The binder covered a mostly loop-and-strand surface of a MazF family transcriptional regulator from Nitrospirota, where an exposed leucine and phenylalanine lay among lysines and arginines.

Target sequence: MTSYDRGDVVLATLPFSGLTGIKQRPAVVVSAPHPSVDLLLLPPTSKLEHLQLGEFALADWKAAGLLFPSAIKRGLFTLDSARINRRFGRLTTADQEGLNRALRLWLGL

Starting nanobody: EVQLVESGGGLVQAGGSLRLSCVASGIISDLEYAAWYRQPPGNERDWVATIQGGRTSYADSVKGRFTVSRDNAKNTLYLQMNSLEPEDTATYYCWDVDEDIWGQGTLVTVSS

Co-folded model of the target and the binder:
């Protein structure tokens, strides 16, 4: 059984140009485990300039398993967990706390 | 089917250099978003370097010594490894991130 926790870094399958293939992209799981198969994800970005309200650069993107210096920007997706290929990393506790603060701000909590 | 084939590994003395190549077969993989990993004997795979378009990123342990590059015309990813140390001994793997495919690996052994 594969369960994805908030803070996990996964490869998520995105539709790409139909017939030739589907691109994989890193994404951060932002939802708690739930009996439903749907997850909320944020794709991290390597574009670190012009961070806006709540957005932040990860303190330790390498420990998370990411491939570039990365930031969390606003851009939530829902996705069926069947479209997640695999987990390949996890945010550090400090960066998960940053994510928590961003989510509270963006969702008005 | 798309395959990645690494080459250029071998035995080299400390202080030496090697250039690894990763050739993508098949039309789908363009290696625009790709990475090198290495697996030291008895250990997990460790990230080494990434390239996406013209941007590069390196693990601290190899920064300044290793350079990743890509040749669009040959659909080939390179890893230039200079000032090799015994700790660089590992099987080196190429990963196409977009396609989530790995090569078979090429062994690099650095003797002291």
């Amino acid at each position: 059984m594969t369960s994805y926790d908030r803070g996990d870094v996964v490869l998520a399958t995105l539709p790409f140009s139909g017939l030739t293939g589907i691109k994989q992209r890193p994404a951060v799981v932002v939802s708690a485990p739930h009996p439903s198969v749907d997850l909320l994800l944020l794709p991290p970005t390597s574009k670190l300039e012009h961070l806006q309200l709540g957005e932040f650069a990860l303190a330790d993107w390498k420990a998370a398993g990411l491939l570039f210096p990365s930031a969390i920007k606003r851009g939530l997706f829902t996705l069926d967990s069947a479209r997640i290929n695999r987990r390949f990393g996890r945010l550090t506790t400090a960066d998960q706390e940053g994510l928590n603060r961003a989510l509270r701000l963006w969702l008005g909590l | 089917e798309v395959q990645l084939v690494e080459s250029g590994g071998g035995l080299v003395q400390a202080g030496g250099s090697l250039r690894l190549s990763c050739v993508a077969s098949g039309i789908i993989s363009d290696l625009e978003y790709a990475a090198w990993y290495r697996q030291p004997p008895g250990n997990e795979r460790d990230w080494v370097a990434t390239i996406q378009g013209g941007r590069t990123s390196y693990a601290d342990s190899v920064k300044g010594r290793f350079t990743v590059s890509r040749d669009n015309a040959k659909n080939t990813l390179y890893l230039q490894m200079n000032s090799l140390e015994p700790e660089d001994t590992a099987t080196y793997y190429c990963w196409d991130v977009d396609e989530d495919i790995w090569g078979q690996g090429t062994l690099v052994t650095v003797s002291s």

All structures and binding changes were predicted by computation, and none was checked by experiment. Numbering runs sequentially along each chain, not by an antibody scheme.

Initially, CDR1, CDR2 and framework Trp47 gathered around target Leu67 and Phe68, while CDR3 aspartates paired with target Lys23, Arg25 and Arg86. Each variant was made by editing the incumbent, the best binder so far.

The first variant had asparagine in place of Asp98, which formed salt bridges with target Lys23 and Arg25 and a backbone hydrogen bond with Gln24. Computed binding fell steeply. No reliable pose emerged, possibly because this design depended on the charge pairing.

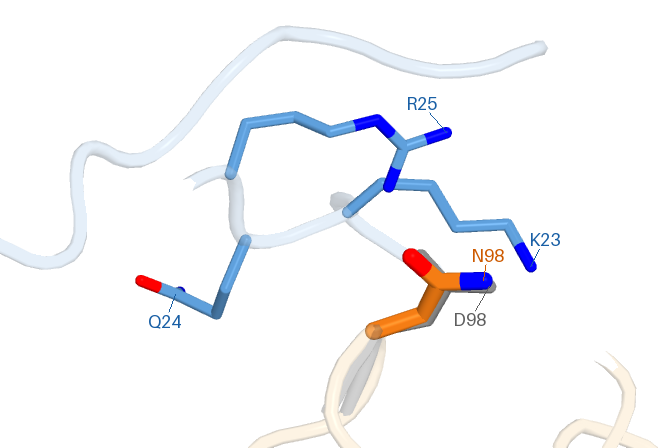
Asparagine (orange) in place of Asp98 (gray), overlaid on the earlier pose, with target Lys23, Gln24 and Arg25 (blue). The close-ups each come from a single predicted structure, whose polar contacts are dashed; the text counts only contacts that most of the models share.

Aspartate went in place of Glu32, a CDR1 residue with no stable target contact. The variant ranked higher and became the incumbent. The shorter acid had no stable partner either, so the contacts did not explain the gain.

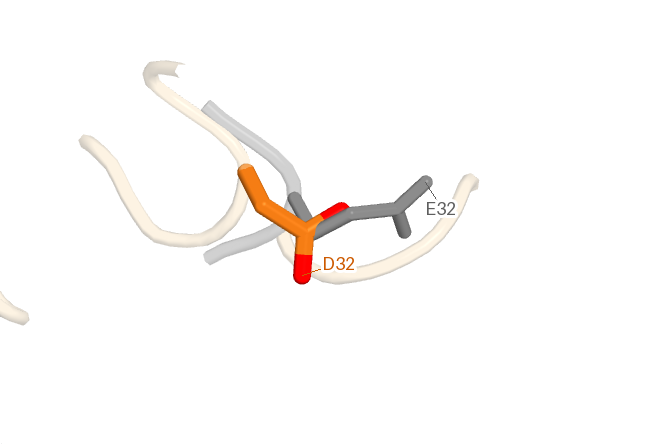
Aspartate in place of Glu32, with no target residue near enough to show.

The same shortening in CDR3 put aspartate in place of Glu99, which grazed target Ile22. Computed binding went down. Asp99 still grazed Ile22, and binder Asp30 and Val97 gained contacts with target Lys23 and Leu67, respectively, leaving the decline unexplained.

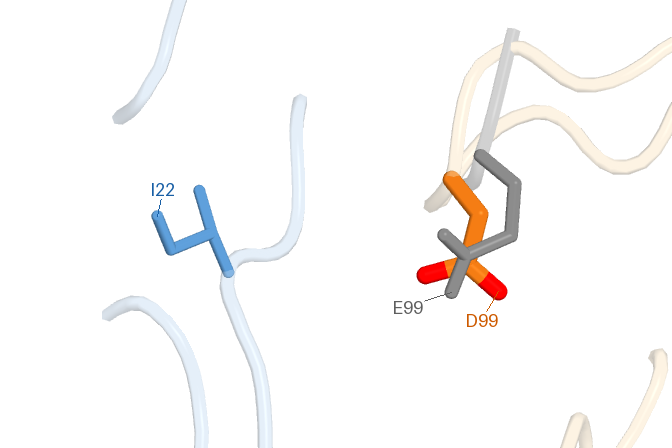
Aspartate in place of Glu99, beside target Ile22.

Histidine was tried in place of Tyr33, a CDR1 residue lying against target Arg25 and Leu67. This variant ranked far lower. Its placement was uncertain; the smaller, more polar ring probably covered that surface poorly.

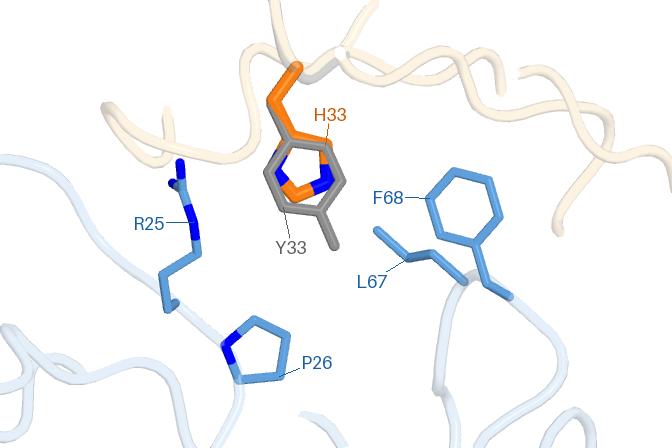
Histidine in place of Tyr33, overlaid on the earlier pose, with target Arg25, Pro26, Leu67 and Phe68.

Asparagine in place of Asp98 returned, now alongside binder Asp32. The old residue touched target Lys23 and Gln24 and formed a salt bridge with Arg25. Computed binding again dropped sharply, without a dependable pose, suggesting that the charge still mattered in this setting.

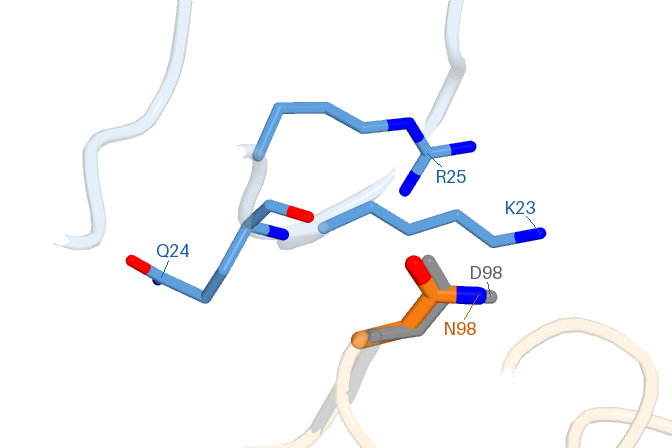
Asparagine in place of Asp98, overlaid on the earlier pose, with target Lys23, Gln24 and Arg25.

A CDR2 variant combined serine in place of Thr50, arginine in place of Gln52 and aspartate in place of Gly54. Thr50 hydrogen-bonded to the target's Leu67 backbone and touched Leu67 and Phe68; Gln52 touched Phe68, and Gly54 had no regular partner. Computed binding went up, and all three edits were kept. Ser50 preserved the threonine's contacts, Asp54 stayed free, and binder Tyr37 reached Leu67. Arg52 lay against target Phe68 and Arg25, so added packing may have outweighed repulsion between the arginines, although no edit was isolated.

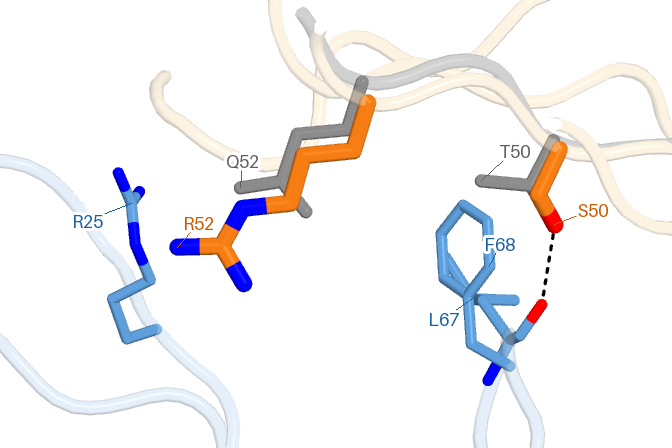
Serine in place of Thr50 and arginine in place of Gln52, with target Arg25, Leu67 and Phe68.

Next came glycine in place of Ser50, which hydrogen-bonded to target Leu67 and rested against it and Phe68. The variant ranked lower. Glycine only brushed Phe68, and the lost bond and packing were the likely cost.

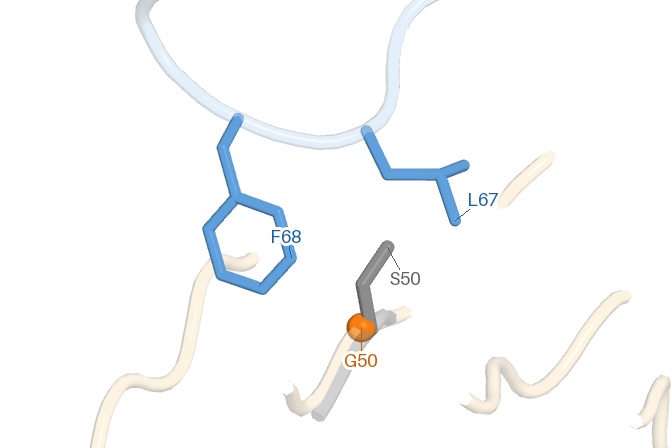
Glycine in place of Ser50, with target Leu67 and Phe68.

Isoleucine went in place of Asp98, then paired with target Lys23 and Arg25 and bonded to the Gln24 backbone. Computed binding decreased. Ile98 packed against target Leu11 and Gln24 and made backbone hydrogen bonds to Asn85 and Arg86, while binder Tyr33 left target Phe68 and binder Tyr37 and Trp47 left Leu67. CDR3 seemingly gained its new hold at the expense of the hydrophobic patch.

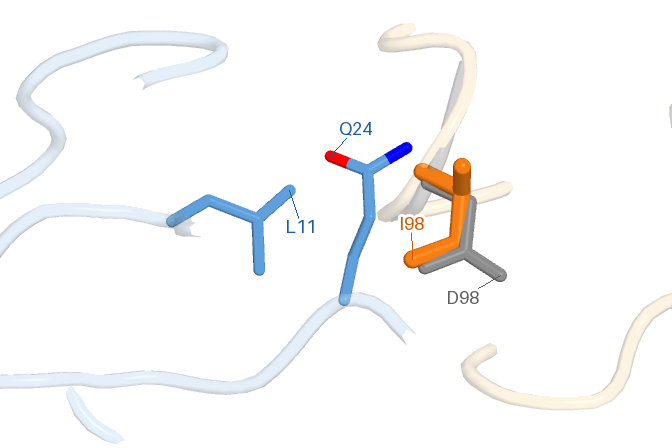
Isoleucine in place of Asp98, with the old binder overlaid on the new pose, near target Leu11 and Gln24.

Another variant carried glutamine in place of Ser29, phenylalanine in place of Leu31, tryptophan in place of Ile51 and asparagine in place of Asp98. The first two old residues lacked stable contacts, Ile51 skimmed target Phe68, and Asp98 held Lys23, Gln24 and Arg25. It ranked higher and replaced the incumbent. Gln29, Phe31 and Trp51 made no new contacts. Asn98 kept the Lys23 packing and Gln24 backbone bond and hydrogen-bonded to Arg25, while binder Asp30 formed a salt bridge with Lys23 and binder Ala35 reached target Leu67. Asp30 may have made the charge at position 98 dispensable, but no single edit could be credited.

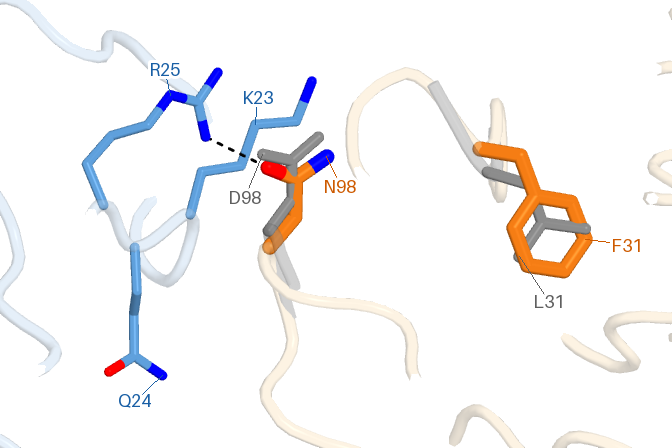
Asparagine in place of Asp98 and phenylalanine in place of Leu31, with target Lys23, Gln24 and Arg25.

Arginine was tested in place of Tyr33, which now spanned target Arg25, Pro26, Leu67 and Phe68. Computed binding went far down, with no settled pose. A flexible cation beside Arg25 was presumably a poor substitute for a flat ring.

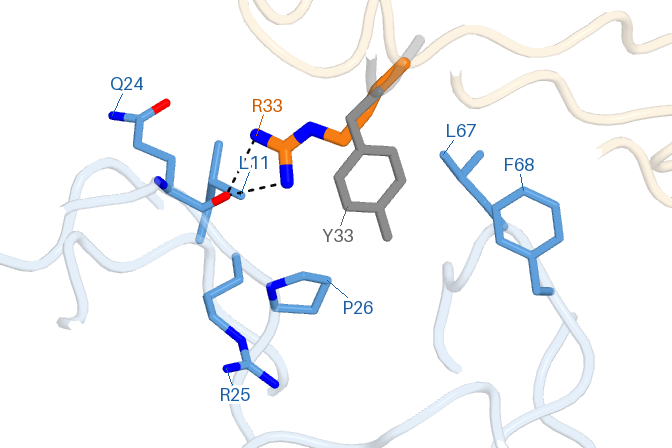
Arginine in place of Tyr33, with target residues including Arg25, Pro26, Leu67 and Phe68.

Histidine in place of Asp30 came with phenylalanine in place of Tyr33, serine in place of Arg55 and valine in place of Asp100. On the target, Asp30 paired with Lys23, Tyr33 covered the hydrophobic patch, Arg55 contacted Ser46 and Phe68, and Asp100 engaged Leu11, Asn85 and Arg86. The combination ranked far lower and could not be placed reliably. Removing salt bridges and hydrogen bonds together was a plausible cause.

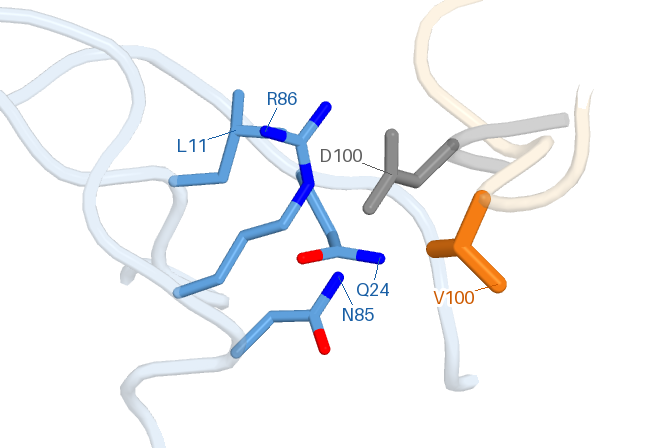
Valine in place of Asp100, overlaid on the earlier pose, with target Leu11, Gln24, Asn85 and Arg86.

The next variant had threonine in place of Asp32, asparagine in place of Ser50, glycine in place of Thr56 and serine in place of Asp100. Asp32 and Thr56 only skirted the target, whereas Ser50 bonded to its Leu67 and Asp100 to its Asn85 and Arg86. Computed binding fell heavily. The pose was unresolved; crowding at position 50 or loss of the Arg86 salt bridge may have contributed.

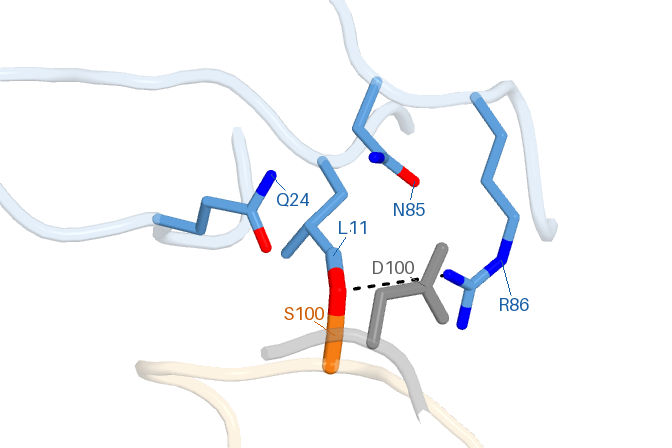
Serine in place of Asp100, with target Leu11, Gln24, Asn85 and Arg86.

Asparagine in place of Arg52 accompanied leucine in place of Ser57 and aspartate in place of Asn98. Arg52 and Ser57 touched target Phe68, Ser57 also bonded to the Leu67 backbone, and Asn98 held Lys23 through Arg25. This variant ranked much lower. Asn52 still touched Phe68, Asp98 formed a salt bridge with Arg25, and Leu57 met target Trp61 and Phe68 without the backbone bond. Binder Trp47 lost Trp61 and Leu67, and binder Asp60 lost target Lys62, suggesting that leucine's bulk displaced the framework.

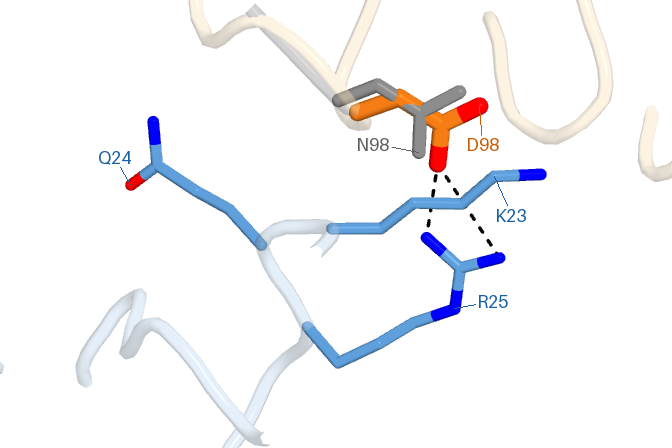
Aspartate in place of Asn98, with target Lys23, Gln24 and Arg25.

Methionine was put in place of Asn98, which touched target Lys23 and hydrogen-bonded to Gln24 and Arg25. A large fall in computed binding followed, with no trustworthy pose. The nonpolar side chain probably could not replace the amide as a partner for Arg25.

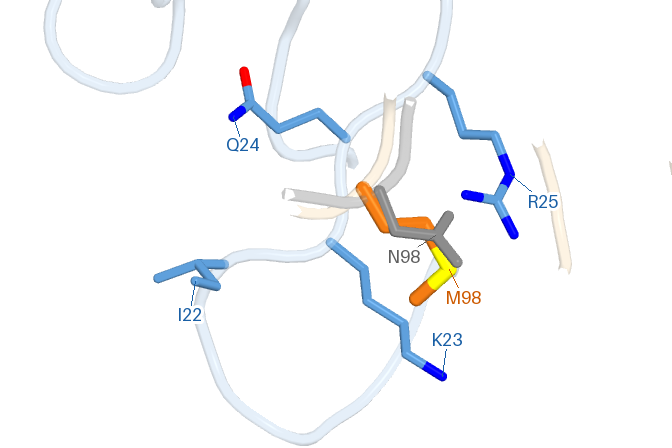
Methionine in place of Asn98, overlaid on the earlier pose, with target Ile22 through Arg25.

With asparagine in place of Tyr33, the ring covering target Arg25, Pro26, Leu67 and Phe68, the design ranked far lower. Asn33 made no lasting contact, and binder Arg52 left Arg25 and bonded to target Ser46. The small amide was apparently unable to fill the ring's space.

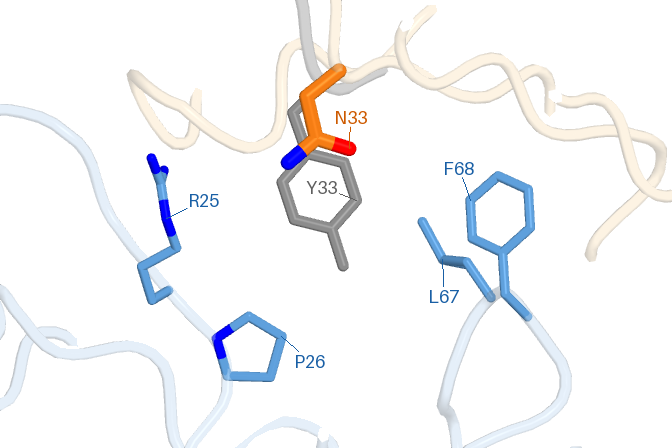
Asparagine in place of Tyr33, with target Arg25, Pro26, Leu67 and Phe68.

Glutamate in place of Asp32, threonine in place of Ser50 and aspartate in place of Asn98 restored starting residues, alongside isoleucine in place of Glu99. Ser50 bonded to target Leu67 and Asn98 to Gln24 and Arg25; Asp32 and Glu99 made only glancing contacts. Computed binding went down sharply, and no clear pose remained to explain why. The restored residues may have suited their altered surroundings less well.

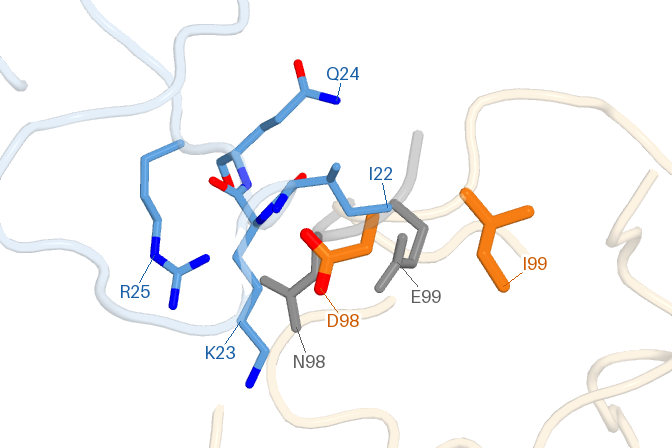
Aspartate in place of Asn98 and isoleucine in place of Glu99, overlaid on the earlier pose, with target Ile22 through Arg25.

Lysine was introduced in place of Ser50, which sat against target Leu67 and Phe68 and bonded to the Leu67 backbone. The variant ranked far below the incumbent and lacked a convincing pose. A long, charged side chain probably did not fit this close hydrophobic site.

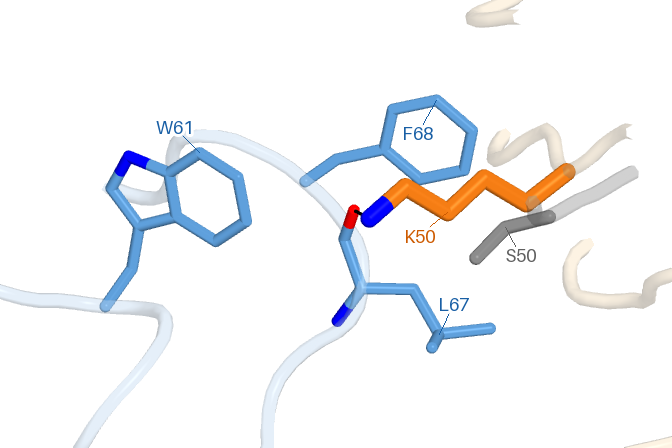
Lysine in place of Ser50, with target Trp61, Leu67 and Phe68.

One variant joined tyrosine in place of Arg52, glutamine in place of Arg55, alanine in place of Val97 and serine in place of Asn98. Both arginines touched target Phe68, Arg55 bonded to Ser46, Val97 made marginal contacts, and Asn98 held Lys23 through Arg25. Computed binding dropped greatly. Placement was uncertain, perhaps because CDR2 and CDR3 contacts were disturbed together.

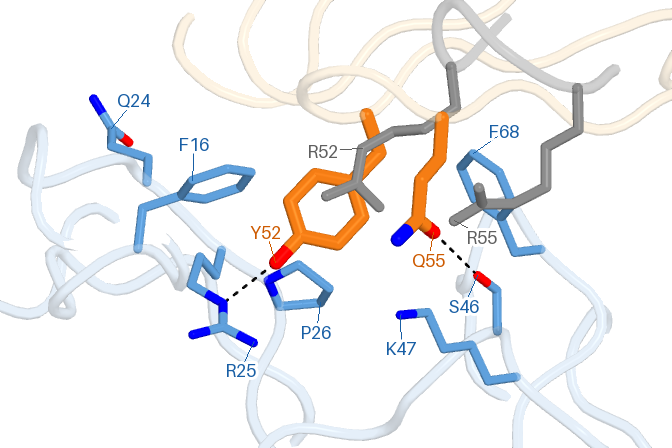
Tyrosine in place of Arg52 and glutamine in place of Arg55, with target residues including Arg25, Ser46 and Phe68.

Glutamate in place of Asp32 and threonine in place of Ser50 were also combined with glycine in place of Asp54 and alanine in place of Ser57. Both serines bonded to the target's Leu67 backbone, while the aspartates had little or no contact. The result ranked far lower, without a reliable pose. Loss of the Ser57 hydroxyl may have contributed, but could not be separated from the reversions.

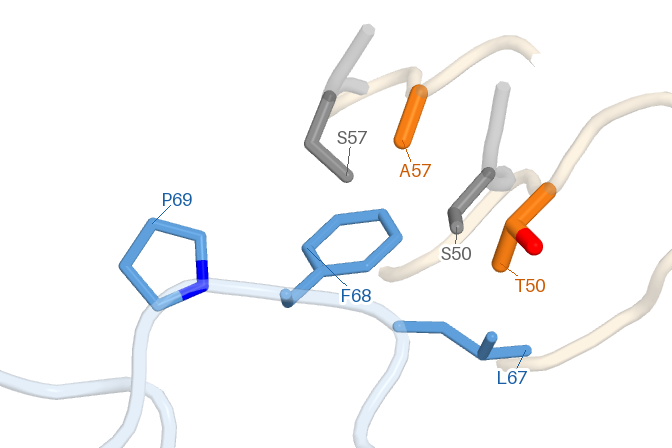
Threonine in place of Ser50 and alanine in place of Ser57, with target Leu67, Phe68 and Pro69.

The best design overall carried Gln29, Phe31, Asp32, Ser50, Trp51, Arg52, Asp54 and Asn98. It ranked far higher than the start, and its interface was predicted with moderate confidence.

Final sequence: EVQLVESGGGLVQAGGSLRLSCVASGIIQDFDYAAWYRQPPGNERDWVASWRGDRTSYADSVKGRFTVSRDNAKNTLYLQMNSLEPEDTATYYCWDVNEDIWGQGTLVTVSS

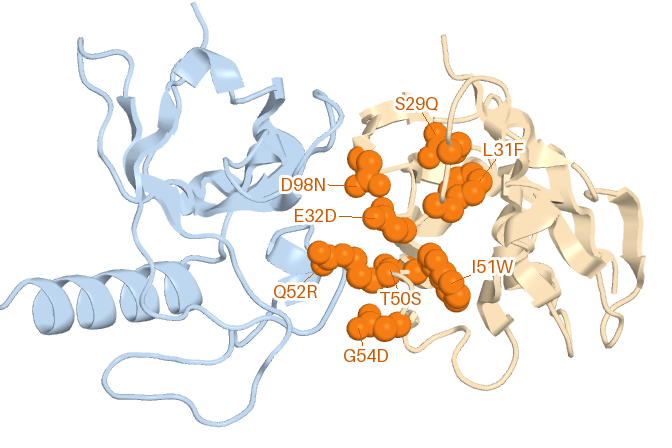
The final complex, with the target pale blue, the binder pale orange and side chains differing from the start as orange spheres.

The predictions favored a binder that enclosed target Leu67 and Phe68 with aromatic Tyr33, Tyr37, Trp47 and Trp95 and the long side chains of Arg52 and Arg55, while small hydroxyl residues at positions 50 and 57 bonded to the Leu67 backbone. Around that patch, binder Asp30, Asp60 and Asp100 paired with target Lys23, Lys62 and Arg86, respectively, though none was edited alone. Binder position 98 did best with a short polar partner for target Arg25: aspartate at first, and asparagine only in the company of other edits. The predictions disfavored smaller or charged replacements for Tyr33, glycine or lysine at position 50, nonpolar residues at 98, and combinations that removed the Ser57 hydroxyl or the Asp100 charge.